# Designing a Minibinder Against a VapC Family Toxin

The target is a type II toxin-antitoxin system VapC family toxin from Gemmatimonadaceae.

Target sequence: MPLLIAETTSARMDGYYREDPVVVTWWGTKIECVSALARLERDGDMATDQARLAFKRLDAASATWIEVPAQDDVRDQSIRLLRMHRLRAADATQIGAALVASGFSPRSLTFVTLDVRQGDAAEREGFSLLNNA

Starting binder, the first parent sequence: GPPPLGPQLVTLGFVLGALGAELLRRLRRIRDRYEDSSDADAIAADLRRLFADARRAQRRARDAGDPPSERVAIEFFFVLLDVFELIRRARRR

Computed backbone of the complex, before any changes:
């Protein structure tokens, strides 16, 4: 599961901009989180009470982040990315979602991932990574 | 509050065996160090350094690596969200 967080500043929203890290996620990210928590509980790696608290924490966190919807241009970009870069489908989808969310201006967004291969592809697509100034 | 700066993508998922566990420990230390801080730039700088170090370590390994640990991945995700919240709070102070 690759991690993506984008930061940006912009003067064009009615004279406003913010430098706060705004968490934007792909539509499928919460599903992947729920899947991981449910498996940990089923496998005995997380006790039922621990899992209940983790699900509550996930619900609270997701109430504050913005989700990119599962729409056609995300799929189109994901397919192009798979042909251009050596990526798993889920990893390409996250970069595709980032391109759509950036309005195809990736220099305005920071792509946050710990996956080197995904990070390299995101940089080739024009994103900044969290790992530099 | 002010309008958002436009959609910005975040997705979550990773895990790299032993490297992941080390990164999680470092991230927890960042959260602990800055719990009451008003210095958002210091928090962001330490976070960027963690991700830069992680990227360098992975490039050196250049092997298939161990499969991800879901527990480490989900815990890293939650702690990362906590650190972003600390940055937001520090900026409001």
């Amino acid at each position: 599961m690759p991690l993506l967080i984008a930061e940006t500043t912009s003067a064009r929203m009615d004279g406003y901009y913010r430098e706060d890290p705004v968490v934007v996620t792909w539509w499928g990210t919460k599903i992947e989180c729920v899947s991981a928590l449910a498996r940990l509980e089923r496998d005995g790696d997380m006790a039922t009470d621990q899992a209940r608290l983790a699900f509550k924490r996930l619900d609270a966190a997701s109430a504050t982040w913005i989700e990119v919807p599962a729409q056609d241009d995300v799929r189109d970009q994901s397919i192009r990315l798979l042909r251009m870069h050596r990526l798993r489908a889920a990893d390409a989808t996250q970069i595709g979602a980032a391109l759509v969310a950036s309005g195809f201006s990736p220099r305005s967004l920071t792509f946050v991932t710990l996956d080197v291969r995904q990070g390299d592809a995101a940089e080739r697509e024009g994103f900044s990574l969290l790992n530099n100034a | 509050g002010p309008p958002p700066l436009g959609p910005q993508l975040v997705t979550l998922g990773f895990v790299l065996g032993a490297l992941g566990a080390e990164l999680l420990r470092r991230l927890r230390r960042i959260r602990d160090r800055y719990e009451d801080s008003s210095d958002a730039d210091a928090i962001a700088a330490d976070l960027r350094r963690l991700f830069a170090d992680a990227r360098r370590a992975q490039r050196r390994a250049r092997d298939a690596g161990d499969p991800p640990s879901e527990r480490v991945a989900i815990e890293f995700f939650f702690v990362l969200l906590d650190v972003f919240e600390l940055i937001r709070r520090a900026r409001r102070r």

All structures and binding outcomes here are computed by a structure prediction model; none has been measured in an assay.

## Design 1: F77W

Problem: In short, what is the expected effect of F77W, in helix 3 of the binder, on binding?

Solution: It is expected to have no effect, so the parent sequence stays as it is. Binder Phe77 packs against target Cys33 and Trp65. Trp77 keeps both and reaches target Leu3 and Leu58, while the modelled pose shifts and binder Glu70 and Leu81 lose packing elsewhere. Probably one large aromatic side chain simply stands in for another.

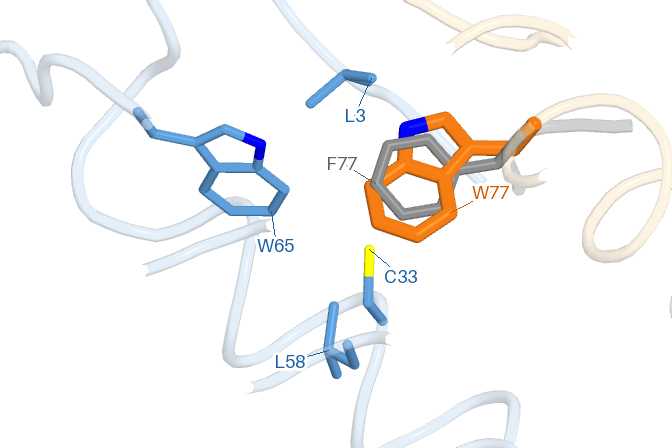
Close-up of F77W, with the old side chain in gray, the new one in orange, and target residues Leu3, Cys33, Leu58 and Trp65 in blue. These views use one predicted model apiece and draw its polar contacts as dashes; a bond that most other predictions lack is treated as absent in the text.

## Design 2: L23V

Problem: What consequence does L23V, in helix 1 of the binder, have for binding to the target?

Solution: None; binding is predicted to be unchanged, and Leu23 stays in the parent sequence. Leu23 only grazes target Leu114, and so does Val23, although the modelled pose shifts. The likely reason is that one small hydrophobic residue replaces another at the margin of the interface.

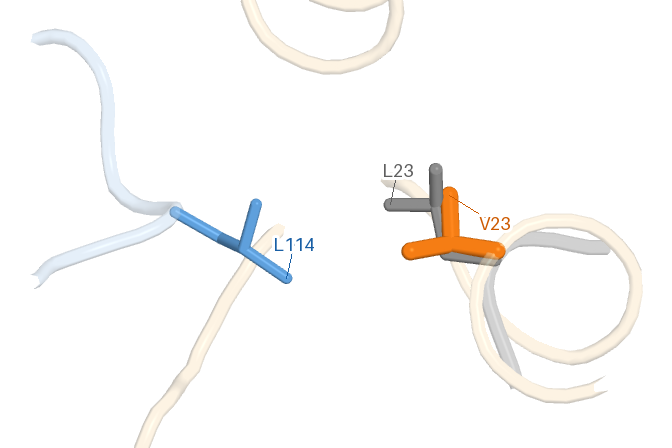
Close-up of L23V, with target residue Leu114.

## Design 3: F14R

Problem: How does F14R, in a loop of the binder, affect how well the binder recognises the target?

Solution: Recognition is predicted to improve, and F14R is carried forward into the parent sequence. Phe14 makes only slight contact with target Leu114. Arg14 instead lies near target Arg88, a pairing of like charges that should not help. The pose shifts, and binder Leu5 now packs against target Leu130. The contacts at position 14 do not explain the gain.

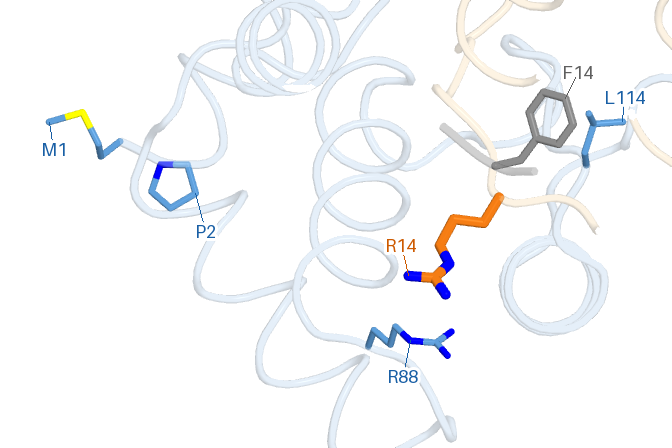
Close-up of F14R, with target residues Met1, Pro2, Arg88 and Leu114.

## Design 4: F51I

Problem: Would you expect F51I, in helix 2 of the binder, to loosen its hold on the target?

Solution: No, the hold is predicted to be unchanged, and the parent sequence keeps Phe51. Phe51 packs against target Val112, Thr113, Leu114 and Leu130; Ile51 keeps Leu130 and adds Asn131. Binder Arg48 loses its contacts with Asn131, while binder Pro4 and Gln8 gain packing on target Glu19 and Pro21. Ile is smaller but still hydrophobic, which may be enough here.

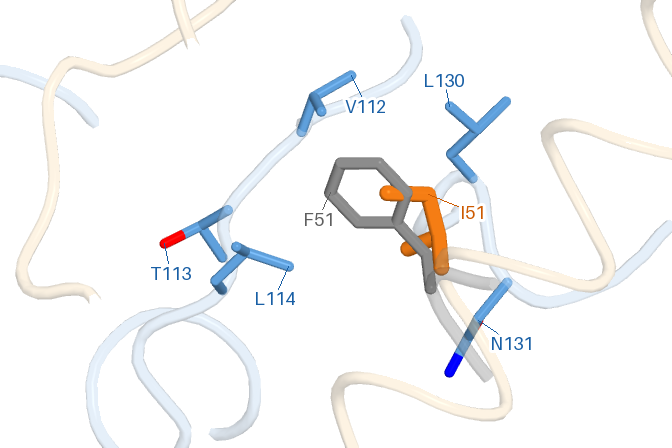
Close-up of F51I, with target residues Val112, Thr113, Leu114, Leu130 and Asn131.

## Design 5: L9F

Problem: What is the expected effect on binding of L9F, in strand 1 of the binder?

Solution: It is expected to enhance binding, and Phe9 joins the parent sequence. Leu9 packs against target Val24, Ala98, Leu109 and Phe111. Phe9 keeps all of these and adds Thr25, Trp26, Gln94 and Ala97, while the backbone hydrogen bonds to target Thr110 and Val112 remain. The larger aromatic side chain probably covers more of this largely hydrophobic surface.

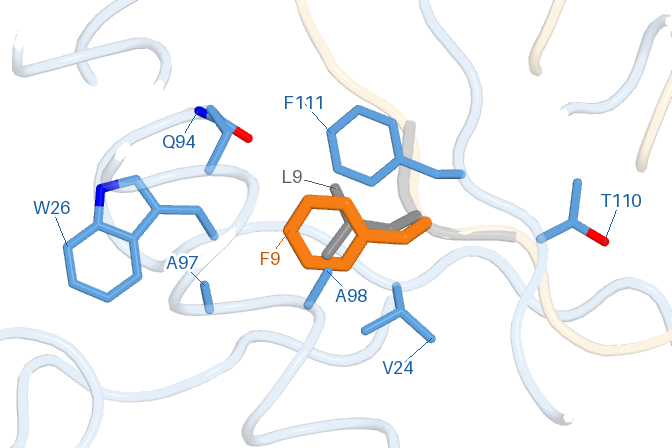
Close-up of L9F, with target residues Val24, Trp26, Gln94, Ala97, Ala98, Thr110 and Phe111.

## Design 6: D46H

Problem: What consequence does D46H, in helix 2 of the binder, have for binding?

Solution: None is predicted, and the parent sequence is retained. Neither Asp46 nor His46 makes a lasting contact with the target. The one recorded loss is elsewhere, where binder Pro7 no longer packs against target Val22. A side chain that does not touch the target probably has little direct say in binding.

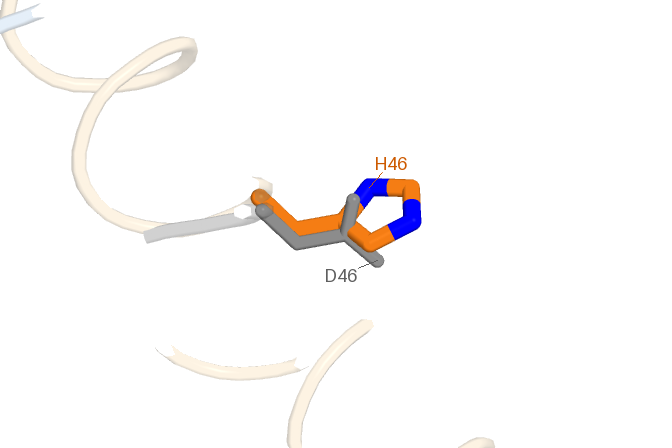
Close-up of D46H, where no target residue is close enough to be drawn.

## Design 7: I30L

Problem: Does I30L, in helix 1 of the binder, change how well the target is recognised?

Solution: Recognition is predicted to look essentially the same, so Ile30 stays. Both Ile30 and Leu30 lack a steady contact with the target, and no other contact changes. The two side chains are also alike in size and polarity, which fits the neutral result.

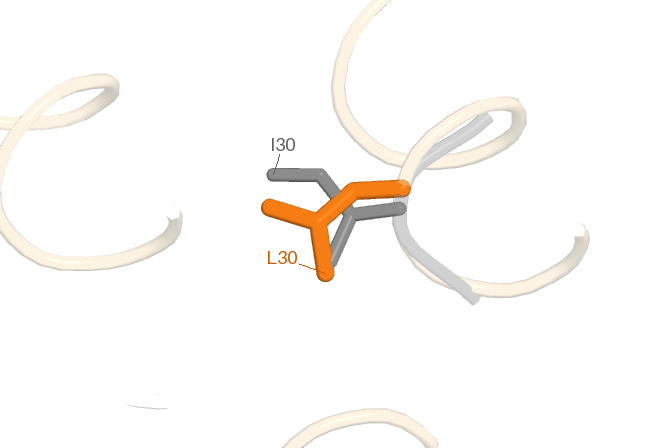
Close-up of I30L, where no target residue is close enough to be drawn.

## Design 8: F77L

Problem: Would you expect F77L, in helix 3 of the binder, to loosen the hold on the target?

Solution: Yes, it is predicted to loosen greatly, and the substitution is dropped. In the parent sequence Phe77 packs against target Thr29, Cys33 and Trp65. With Leu77 the model cannot place the binder with confidence, so there are no new contacts to interpret. Since Trp is tolerated here, the missing aromatic ring is a plausible cause.

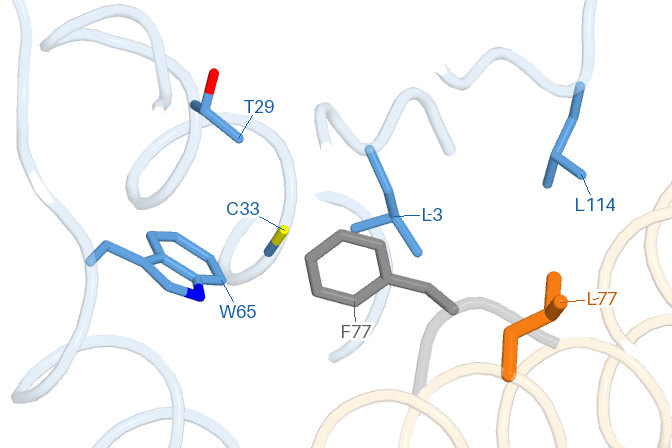
Close-up of F77L, with target residues Leu3, Thr29, Cys33, Trp65 and Leu114.

## Design 9: L19A and Q58M

Problem: What is the expected joint effect of L19A, in helix 1 of the binder, and Q58M, in helix 2?

Solution: Together they are expected to enhance binding, and both enter the parent sequence. Position 19 has no steady target contact before or after. The Gln58 side chain hydrogen-bonds to the backbone of target Leu114 and packs against Val116; Met58 packs against Leu114 instead. Hydrophobic Met may suit Leu114, but the pair was never separated, so neither substitution can claim the gain.

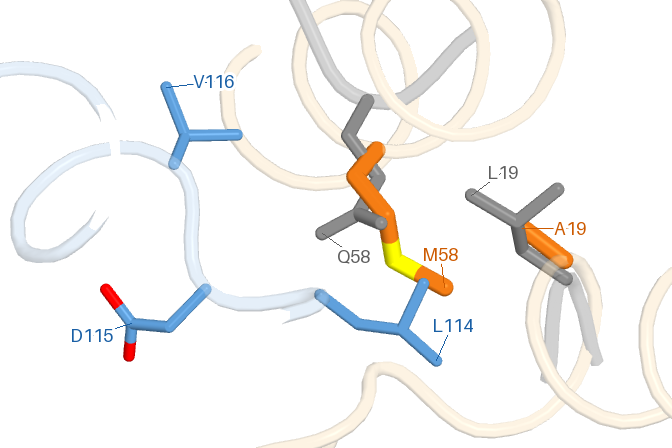
Close-up of Q58M and L19A, with target residues Leu114, Asp115 and Val116.

## Design 10: Q8V

Problem: What consequence does Q8V, in strand 1 of the binder, have for binding?

Solution: None; binding is predicted to be unchanged, and Gln8 remains. Gln8 packs against target Pro21, Thr110 and Val112. Val8 keeps Pro21 and Val112 and exchanges Thr110 for Val23. The backbone hydrogen bonds to target Val22 and Val24 persist, which probably explains why the side chain matters little.

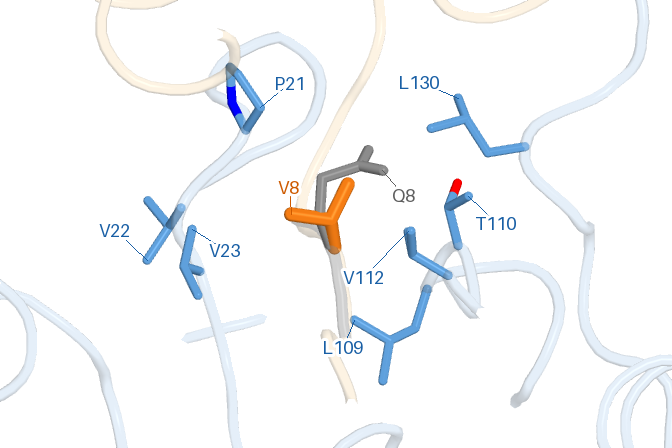
Close-up of Q8V, with target residues Pro21, Val22, Val23, Leu109, Thr110, Val112 and Leu130.

## Design 11: F9R and R55Y

Problem: How do F9R, in strand 1 of the binder, and R55Y, in helix 2, together affect recognition of the target?

Solution: Recognition is predicted to suffer badly, and neither is kept. Phe9 loses most of its packing and its backbone bonds to target Thr110 and Val112; Arg9 touches only Thr25 and Ala98 and bonds to the backbone of Gln94. Arg55 gives up salt bridges with target Asp120 and Glu123, leaving Tyr55 a hydrogen bond to Asp120 and packing on Val116 and Asn131. A charge in a hydrophobic site and lost charge pairs could both hurt, but their shares are unknown.

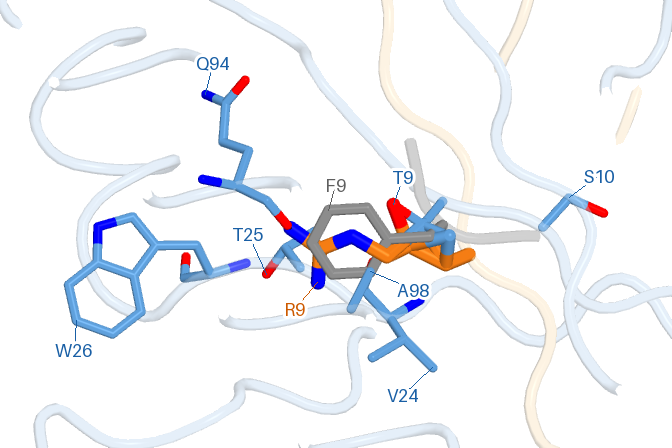
Close-up of F9R, with target residues Thr9, Ser10, Val24, Thr25, Trp26, Gln94 and Ala98.

## Design 12: R49A

Problem: Would you expect R49A, in helix 2 of the binder, to loosen its hold?

Solution: No, the hold is predicted to be unchanged, and Arg49 stays. Neither Arg49 nor Ala49 has a steady target contact. Hydrogen bonds from binder Leu12, Arg48 and Phe78 disappear elsewhere, yet the predicted outcome does not move. Arg49 probably contributes little directly.

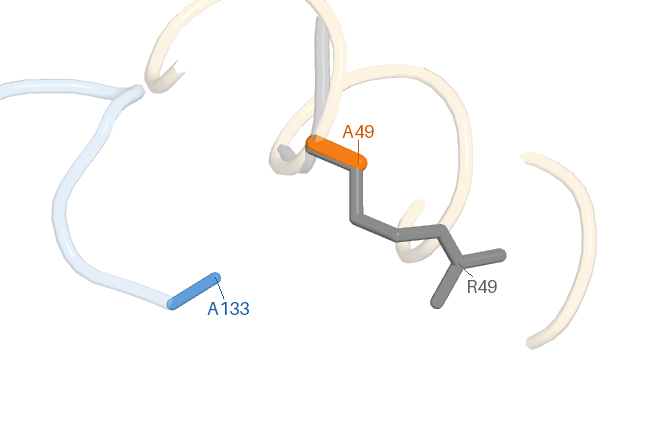
Close-up of R49A, with target residue Ala133.

## Design 13: L80Q

Problem: What is the expected effect of L80Q, in helix 3 of the binder?

Solution: It is expected to have no effect, and the parent sequence is unaltered. Leu80 and Gln80 both make only marginal contact with target Val112. With so little contact at stake, the change from hydrophobic to polar probably costs little.

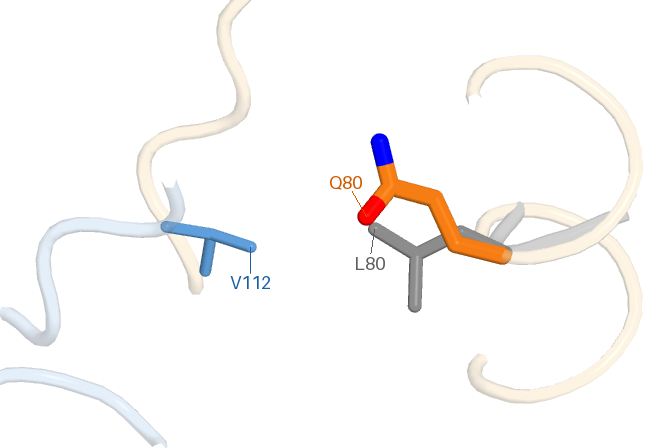
Close-up of L80Q, with target residue Val112.

## Design 14: L12K

Problem: What consequence does L12K, in a loop of the binder, have for binding?

Solution: Binding is predicted to become weaker, so Leu12 is retained. Leu12 packs against target Glu32 and Cys33, and its backbone hydrogen-bonds to Gln94. Lys12 keeps the packing but loses that bond, which Q8V and R49A also lose without a predicted penalty. Putting a charge where a hydrophobic side chain sat may be the cost, though the contacts do not settle it.

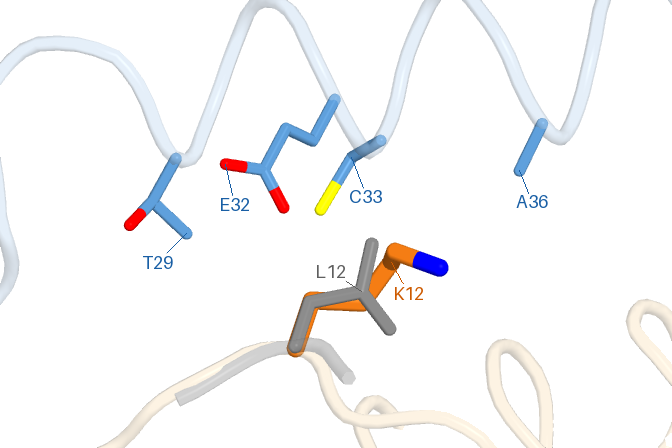
Close-up of L12K, with target residues Thr29, Glu32, Cys33 and Ala36.

## Design 15: P4K

Problem: Does P4K, in a loop of the binder, alter recognition of the target?

Solution: Recognition is predicted to be essentially the same, and Pro4 stays. Both Pro4 and Lys4 pack against target Glu19. Lys brings a charge opposite to that of Glu19, but no salt bridge appears in the model, which may be why nothing is gained.

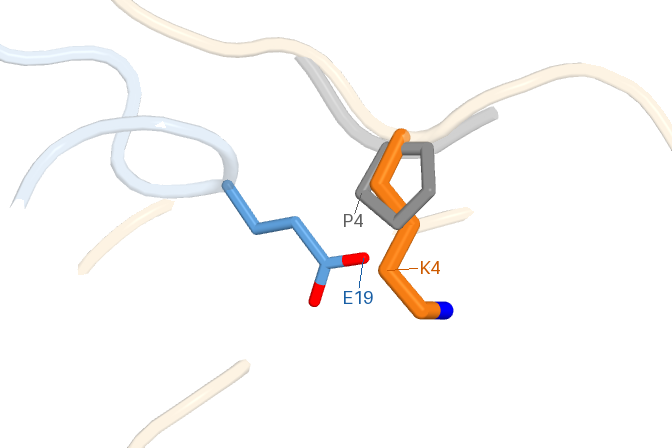
Close-up of P4K, with target residue Glu19.

## Design 16: R91K

Problem: Would you expect R91K, in helix 3 of the binder, to loosen the hold on the target?

Solution: No, the hold is predicted to be unchanged, and the parent sequence keeps Arg91. The side chains of Arg91 and Lys91 both hydrogen-bond to the backbone of target Glu19, though Lys91 gives up the packing there. Keeping the bond and the positive charge is probably sufficient.

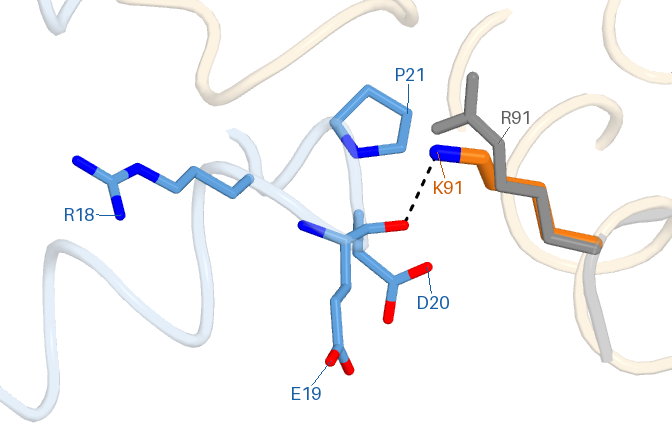
Close-up of R91K, with target residues Arg18, Glu19, Asp20 and Pro21.

## Design 17: V10W and R88F

Problem: What is the expected joint effect of V10W, in strand 1 of the binder, and R88F, in helix 3?

Solution: Together they are expected to diminish binding, and both are set aside. Trp10 keeps Val10's packing on target Val23 and Val112 and its backbone bonds to Val24. Phe88 still packs against target Pro21 but loses Arg88's salt bridge with Asp20. That lost charge pair is a plausible cause, although the two substitutions were not tested apart and other contacts shift too.

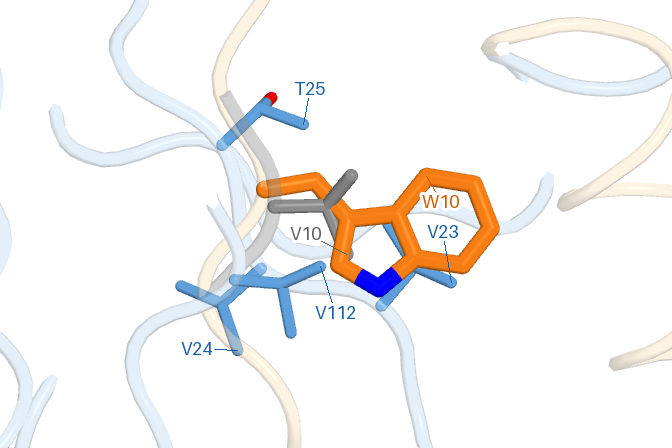
Close-up of V10W, with target residues Val23, Val24, Thr25 and Val112.

## Design 18: L81Q

Problem: What consequence does L81Q, in helix 3 of the binder, have for binding?

Solution: None; binding is predicted to be unchanged, and Leu81 remains. Leu81 packs against target Val23 and Trp65. Gln81 loses Val23 but stays packed on Trp65 and adds a hydrogen bond to it, so a polar contact may make up for a hydrophobic one.

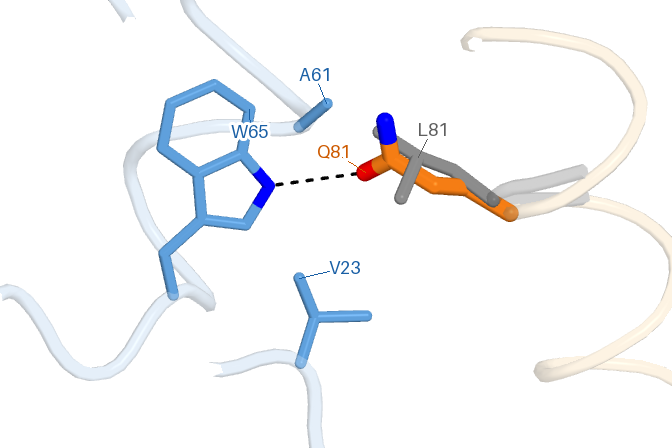
Close-up of L81Q, with target residues Val23, Ala61 and Trp65.

## The final design

The best design is the parent sequence that emerged from L19A and Q58M, which also carries F14R and L9F. Its binding is predicted to be far stronger than that of the starting binder.

Final sequence: GPPPLGPQFVTLGRVLGAAGAELLRRLRRIRDRYEDSSDADAIAADLRRLFADARRAMRRARDAGDPPSERVAIEFFFVLLDVFELIRRARRR

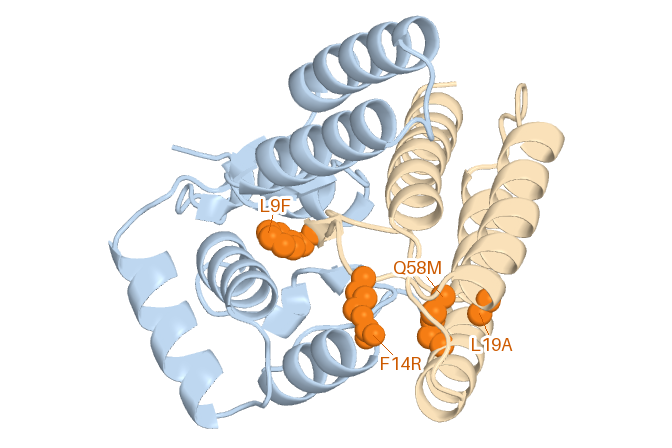
The whole final complex, with the target in pale blue, the binder in pale orange, and the side chains that differ from the start as orange spheres.

## What this target wants from a binder

The predictions favor a large aromatic residue at binder position 9, against the target surface around Val24, Trp26, Ala98 and Phe111. Arg there coincides with a large predicted loss, though R55Y came with it. Position 77 also favors an aromatic: Phe and Trp fare alike beside target Cys33 and Trp65, while Leu fares far worse. At position 12, Leu is favored over Lys.

Near the target's acidic residues, positive side chains look sensible. Arg55 pairs with Asp120 and Glu123, and Arg88 with Asp20, but each was replaced only alongside another substitution, so their individual worth remains uncertain. At position 91, Arg and Lys serve equally well in the predictions.

Arg14 is favored over Phe14 for reasons the contacts leave open. Met58 and Ala19 are favored only as a pair. Positions 4, 8, 51 and 81 tolerate the single changes tried, as do 23, 30, 46, 49 and 80, which touch the target lightly or not at all. The predictions advise against trading the aromatic at 77 for a smaller side chain, placing a charge at 12, or, more tentatively, placing one at 9 or giving up the charge pairs at 55 and 88.